Q: What surface of the target does the binder cover?

A: The binder, a nanobody, covers a loop and the neighbouring strand and helix of an integrase DNA-binding domain-containing protein from uncultured Oscillibacter sp. All structures and binding effects here are computed, not measured.

Q: The target sequence is: MPDKRKDSKGRTLRNDETQQPDGRYKFRYTYENGERRTVYSWKLVATDKLKDGQRGQESLREKEKRILKDLDGHIKTKRGESYS

The starting nanobody, numbered sequentially, is: QVQLVESGGGSVQAGGSLRLSCAASGSTSSIEADGWFRQAPGKEREGVAALFYDEGTSYYANSVKGRFTVSLDNAKNTVYLQMNSLKPEDTALYYCAASARPITTISNLSAWAYWGQGTQVTVSA

Predicted complex (target, then binder):
């Protein structure tokens, strides 16, 4: 069986999830037209806590849900970008 | 639930430098983007620079690229705008702003929910 990658707390990371040297979690995905995009969060799951001074309450896995939902819905607007 | 206060504005001769500070308080962990905007008399407010935490990217207006740098000091809960090689056309009221939305572009002003009061920058020839 292939070895599963783990975060700094021993939790199993999904495919396309990594933890960076600075502790941030990263999720890479393929956007429309084959473009590779990346999102980051200090938090893997919603119940994780931020350290003082860290910004961004949305966890990586919450971002994944939003991104996958947007891709399934044939994305109309992404995070306030150019679709006004 | 976020309060932003700018400081560091002032008068400087062309070619000089200033550093603006944006101190944040309140629910700052909810901030997903920090930005700097400016407005000269008789002109529309324009985006100058921003940090977007969702994708870990930054933005700079073409007129300031290579001269201005935006940064976050986590320990001080303060966003900076380092302004080098200042020109008279940089004269404006500078505002910091924050968004609780995970945006990746500066262009939609309605996404920026929190605003400071502004700090004046005056660059003389």
């Amino acid at each position: 069986m292939p070895d599963k990658r783990k975060d700094s707390k021993g939790r199993t990371l999904r495919n396309d999830e990594t933890q960076q040297p600075d502790g941030r979690y990263k999720f890479r995905y393929t956007y429309e037209n084959g473009e590779r995009r990346t999102v980051y969060s200090w938090k893997l799951v919603a119940t994780d806590k931020l350290k003082d001074g860290q910004r961004g309450q949305e966890s990586l896995r919450e971002k994944e849900k939003r991104i996958l939902k947007d891709l399934d819905g044939h994305i109309k607007t992404k995070r306030g970008e150019s679709y006004s | 639930q976020v309060q932003l206060v700018e400081s560091g504005g002032g008068s400087v001769q062309a070619g000089g430098s200033l550093r603006l500070s944006c101190a944040a308080s309140g629910s700052t962990s909810s901030i997903e983007a920090d930005g700097w905007f400016r407005q000269a008399p008789g002109k529309e407010r324009e985006g100058v620079a921003a940090l977007f935490y969702d994708e870990g990217t930054s933005y700079y207006a073409n007129s300031v690229k290579g001269r201005f740098t935006v940064s976050l000091d986590n320990a001080k809960n303060t966003v900076y705008l380092q302004m080098n090689s200042l020109k008279p056309e940089d004269t404006a009221l500078y505002y910091c702003a924050a968004s609780a939305r995970p945006i990746t572009t500066i262009s939609n002003l309605s996404a920026w929910a929190y605003w400071g009061q502004g700090t004046q920058v005056t660059v003389s020839a």

Where do they meet?

A: The binder's Ile31, Asp34, Tyr53, Leu72 and Asn77 surround target Arg55. CDR1 hydrogen-bonds to target Gly56 and Gln57, while CDR2 reaches Tyr40, Lys63 and Arg66.

Q: Binder Ser29 in CDR1 hydrogen-bonds to target Gly56 and Gln57; Thr105 in CDR3 has no steady contact. Would p.Ser29Tyr + p.Thr105Asn likely compromise the binder's hold?

A: Yes, it likely would. No reliable pose emerges. Tyrosine may crowd the target loop, though either replacement could be responsible.

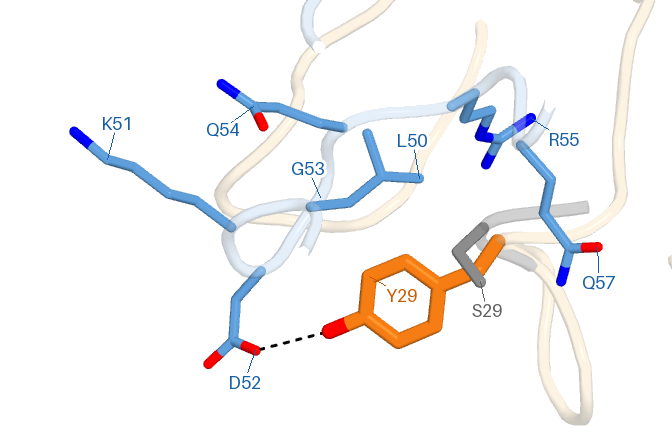
p.Ser29Tyr near target Leu50, Arg55 and Gln57, with the old side chain gray, the new one orange and target residues blue. In every panel, a dashed line is a polar contact in that particular model; the discussion ignores those that don't recur across predictions.

Q: Were the binder to carry p.Ser29Val + p.Thr104Phe, changing that serine and another CDR3 threonine without steady contacts, how would it fare?

A: Likely far worse than the parent sequence, the best design so far. The pose is again uncertain. Branched valine may fit poorly against the loop, but the phenylalanine could also matter.

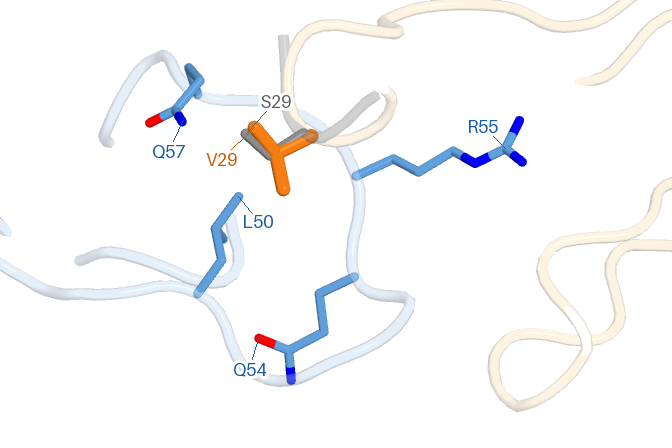
p.Ser29Val near target Leu50, Arg55 and Gln57.

Q: Ile103 in the binder's CDR3 has no lasting target contact. Is p.Ile103Ala worth pursuing?

A: Yes, it is predicted to bind better, and becomes the parent sequence. Ala103 only grazes target Arg66. The pose shifts: binder Pro102 meets target Glu58, while binder Asp54 loses its salt bridges to Lys63 and Arg66 but escapes Glu58's like charge. The smaller side chain may let the binder settle more comfortably.

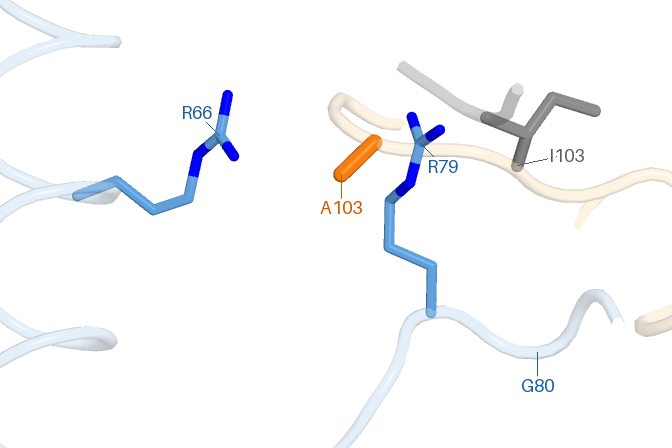
p.Ile103Ala near target Arg66, Arg79 and Gly80.

Q: Binder Glu32 in CDR1 rests on target Gly56 and hydrogen-bonds to the backbone of Gln57 and Glu58; Thr105 now touches target Arg79. Is binding lost with p.Glu32Tyr + p.Thr105Ser?

A: Yes, predicted binding declines. Tyr32 lies against Gly56 and Glu58, keeping only the Glu58 hydrogen bond, and Ser105 leaves Arg79. As the pose shifts, binder Pro102 loses Glu58, and Asp54 regains Lys63 but approaches Glu58 again. The lost contacts and renewed repulsion may outweigh the gains.

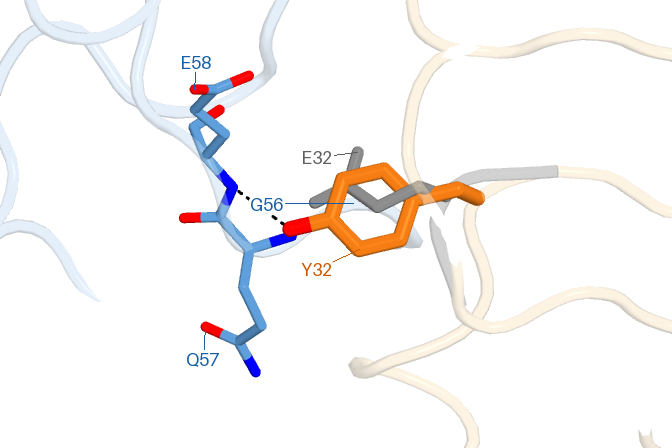
p.Glu32Tyr beside target Gly56, Gln57 and Glu58.

Q: Binder Asp54 in CDR2 pairs backbones with target Tyr40 and touches Lys63, while Glu32 holds the loop backbone. True or false: p.Glu32Asn + p.Asp54Asn strengthens binding.

A: True, modelled binding improves, and both replacements carry forward. In a shifted pose, Asn32 hydrogen-bonds to the backbone of target Gln57. Asn54 bonds to the Gln57 and Glu58 backbone and, through its own backbone, to Lys63. Removing two negative charges near Glu58 plausibly helps, though their shares cannot be separated.

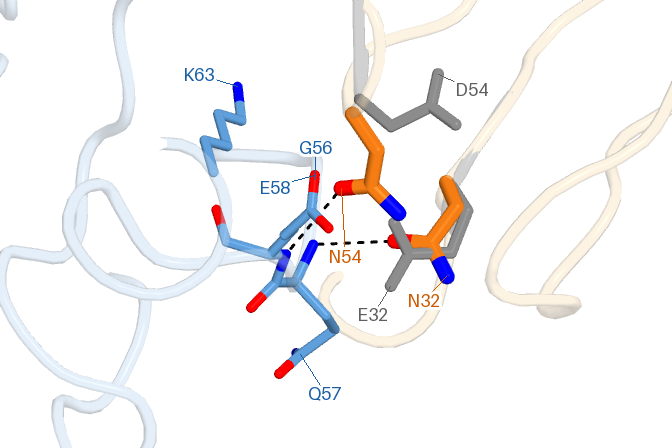
p.Glu32Asn + p.Asp54Asn near target Gln57, Glu58 and Lys63, with the old binder laid onto the new pose.

Q: Binder Asp34 forms a salt bridge with target Arg55, and Asn54 links Gln57, Glu58 and Lys63. Would p.Asp34Tyr + p.Asn54His likely loosen the hold?

A: Yes, probably severely, and no dependable pose is found. Tyrosine cannot supply the charge that pairs with Arg55, a plausible cause; this candidate cannot tell us about histidine alone.

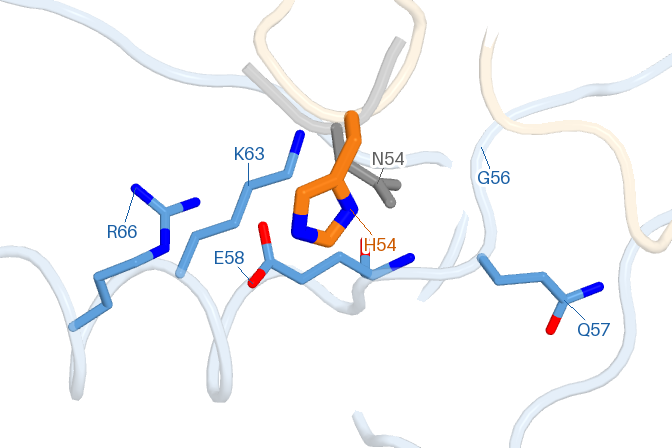
p.Asn54His near target Gln57, Glu58 and Lys63, with the variant laid onto the earlier pose.

Q: Binder Asn32 bonds to target Gln57, while Tyr53 in CDR2 lies against Arg55 and Gly56 and bonds through its backbone to Lys63. How would p.Asn32Arg + p.Tyr53Phe fare?

A: Likely on par with the parent sequence, which stays. Arg32 rests on Gly56 and Gln57, and Phe53 keeps only Arg55, as nearby hydrogen bonds rearrange. The ring may matter more than the hydroxyl at binder position 53.

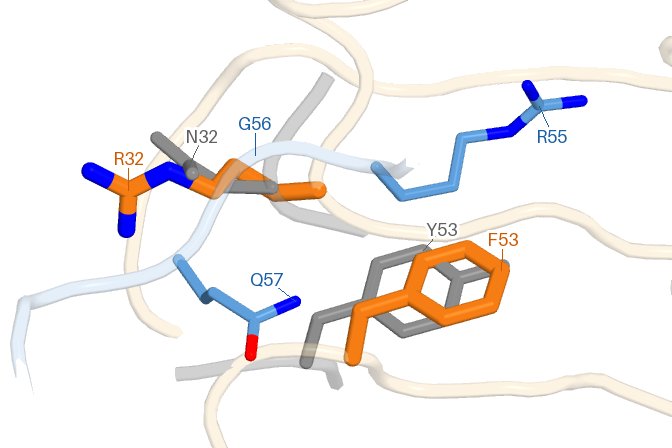
p.Asn32Arg + p.Tyr53Phe beside target Arg55, Gly56 and Gln57.

Q: Binder Asp34 pairs with target Arg55, and Glu55 in CDR2 just brushes target Arg66. Is p.Asp34Glu + p.Glu55Phe worth pursuing?

A: No, it is predicted to bind far worse. Glu34 keeps the salt bridge and Phe55 meets target Arg66 and Tyr83, but binder Tyr53 loses Gly56 and Lys63. The contacts hardly explain so large a drop; the longer acid or the lost charge near Arg66 might contribute.

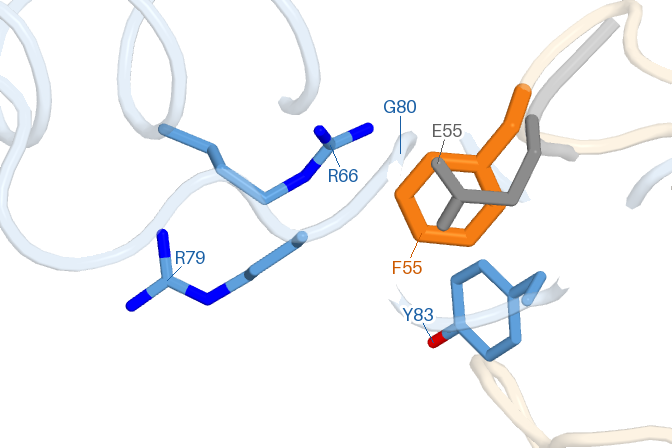
p.Glu55Phe near target Arg66 and Tyr83.

Q: Binder Asn54 still bonds to target Gln57, Glu58 and Lys63. Is binding lost with p.Asn54Gly?

A: Yes, predicted binding falls sharply, leaving no trustworthy pose. This lone replacement suggests the position needs a side chain, since glycine offers none for hydrogen bonding and may make CDR2 too flexible.

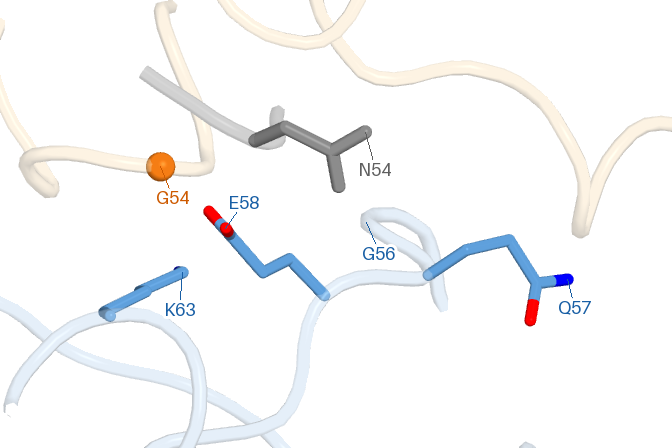
p.Asn54Gly near target Gln57, Glu58 and Lys63.

Q: Binder Thr28 in CDR1 skims target Asp52 through Arg55; Ser29 now touches Leu50 and bonds through its backbone to Gln57. True or false: p.Thr28Gln + p.Ser29Tyr strengthens binding.

A: False; computed binding gets much weaker. Gln28 only brushes Arg55. Tyr29 touches Leu50 but lacks the Gln57 bond, and binder Tyr53 loses Gly56 and Lys63. Added bulk may keep CDR1 from lying close to the loop.

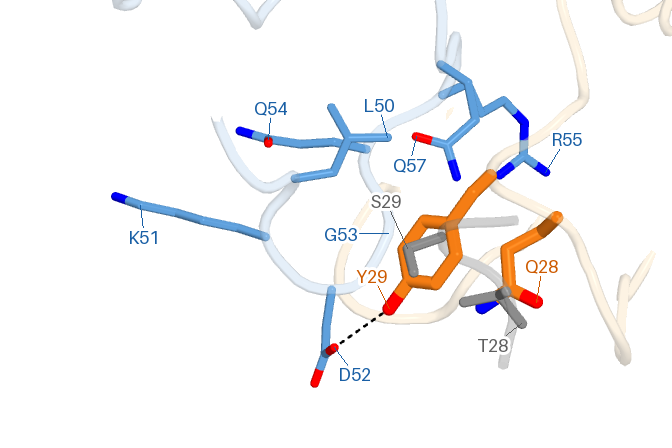
p.Thr28Gln + p.Ser29Tyr near target Leu50, Arg55 and Gln57.

Q: With binder Ser29 against target Leu50 and Gln57, and Asn54 against Gln57, Glu58 and Lys63, would p.Ser29Ile + p.Asn54Tyr likely compromise the hold?

A: Yes, likely by a wide margin. The binder cannot be placed with confidence. Both side chains grow, and either might crowd the backbone hydrogen bonds.

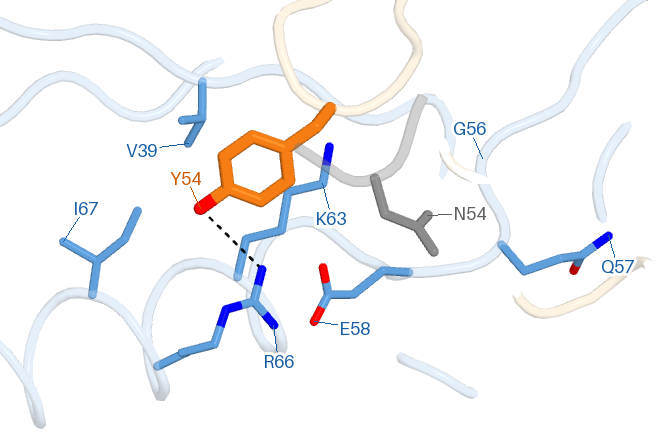
p.Asn54Tyr near target Val39, Glu58 and Lys63.

Q: Were the binder to carry p.Ser29Gly + p.Asp34Gly, changing the residues that meet target Leu50, Gln57 and Arg55, how would it fare?

A: Likely far worse than the parent sequence, with no convincing pose. Gly34 cannot form the Arg55 salt bridge, and two glycines may also leave CDR1 too mobile.

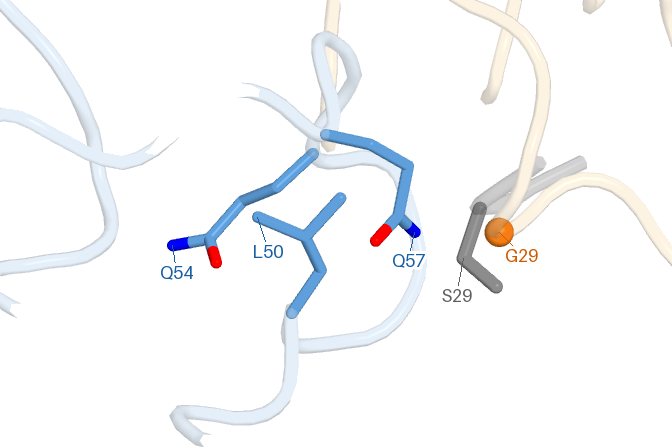
p.Ser29Gly near target Leu50, Gln54 and Gln57, with the variant laid onto the earlier pose.

Q: Binder Ser29 and Asn54 both hydrogen-bond to target Gln57. Is p.Ser29Ala + p.Asn54His worth pursuing?

A: Yes, it is expected to bind better, and becomes the parent sequence. The pose shifts, and Ala29 pairs backbones with target Gly56 and Gln57. His54 lies against Val39 and Lys63, hydrogen-bonds to Lys63 and pairs backbones with Tyr40. Binder Asn74 gains target Gln54, while Asn32 loses its Gln57 bond and Tyr53 loses Gly56 and Lys63. Alanine seems small enough for the loop, and histidine offers both a flat face and polar atoms. That points toward Tyr34 as the problem in the earlier histidine candidate.

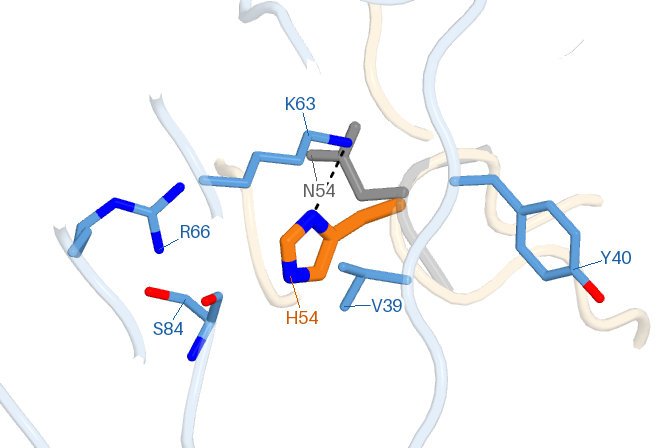
p.Asn54His near target Val39, Tyr40 and Lys63, with the old binder laid onto the new pose.

Q: Binder Ile31 and Tyr53 both press against target Arg55, and Ile31 pairs backbones with Gly56. Is binding lost with p.Ile31Tyr + p.Tyr53Thr?

A: Yes, predicted binding drops steeply and the pose becomes uncertain. Enlarging one wall around Arg55 while shrinking another probably spoils its fit.

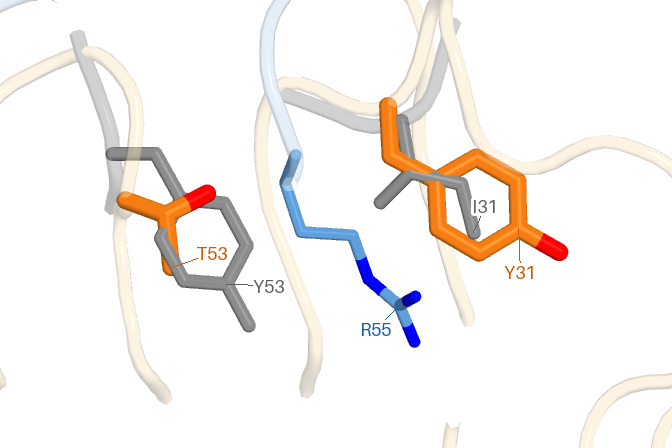
p.Ile31Tyr + p.Tyr53Thr around target Arg55, with the variant laid onto the earlier pose.

Q: Binder His54 contacts target Val39, Tyr40 and Lys63. True or false: p.His54Asp strengthens binding.

A: False; modelled binding gets weaker. Asp54 keeps the Tyr40 backbone bond and forms a salt bridge with Lys63, but no longer packs against Val39 or Lys63. This single replacement suggests that the ring's fit is worth more here than a charge pair.

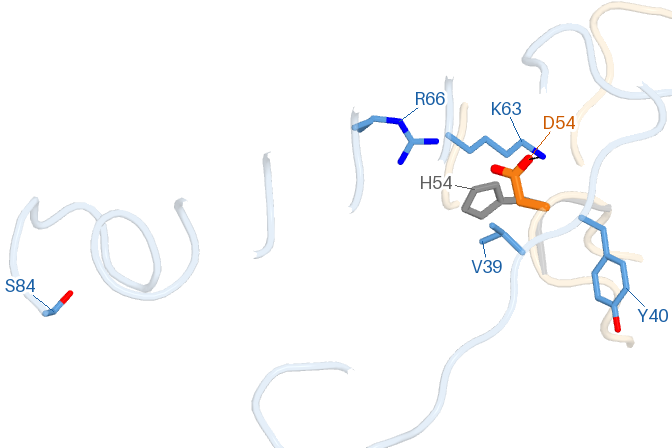
p.His54Asp near target Val39, Tyr40 and Lys63.

Q: Binder Tyr53 rests on target Arg55, and the binder's own Gly56 in CDR2 lightly touches target Arg24 and Tyr40. Would p.Tyr53Trp + p.Gly56Met likely compromise the hold?

A: Yes, probably greatly, and no reliable pose remains. Tryptophan may be too large beside Arg55, or methionine may crowd Tyr40 or distort CDR2.

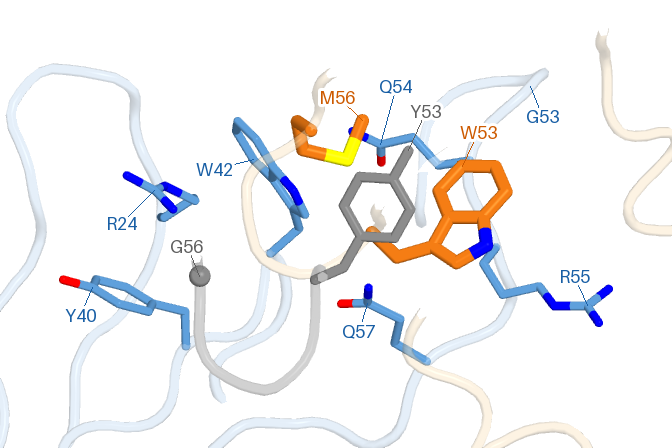
p.Tyr53Trp + p.Gly56Met near target Arg24, Tyr40 and Arg55.

Q: Which design is best overall?

A: The one carrying p.Ser29Ala + p.Glu32Asn + p.Asp54His + p.Ile103Ala. It is predicted to bind far better than the start, with moderate confidence in its interface.

Its sequence is: QVQLVESGGGSVQAGGSLRLSCAASGSTASINADGWFRQAPGKEREGVAALFYHEGTSYYANSVKGRFTVSLDNAKNTVYLQMNSLKPEDTALYYCAASARPATTISNLSAWAYWGQGTQVTVSA

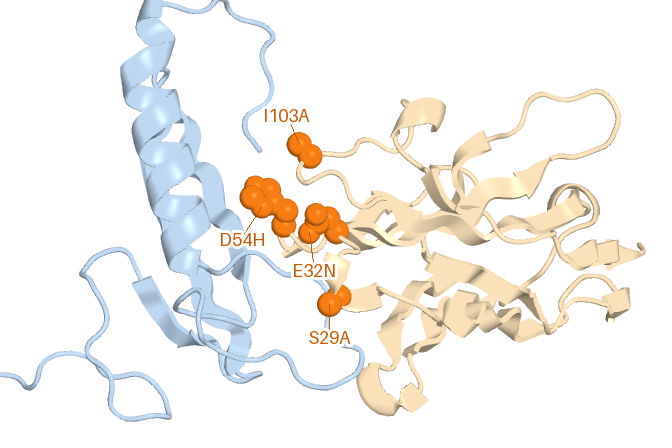
The final complex, target pale blue and binder pale orange, with side chains that differ from the start as orange spheres.

Q: What does this target want from a binder?

A: The predictions favor enclosing target Arg55 with binder Ile31, an aromatic ring at 53, Leu72, Asn77 and the negative charge of Asp34. They favor a small residue, alanine or serine, at binder position 29, where the backbone meets target Gly56 and Gln57. At binder position 54 they favor histidine, spanning target Val39, Tyr40 and Lys63, over aspartate or glycine. Alanine beats isoleucine at 103, while 32 appears more tolerant.

They argue against bulky or branched residues at 29, replacing Asp34, and resizing the side chains around Arg55, though these warnings all rest on paired replacements.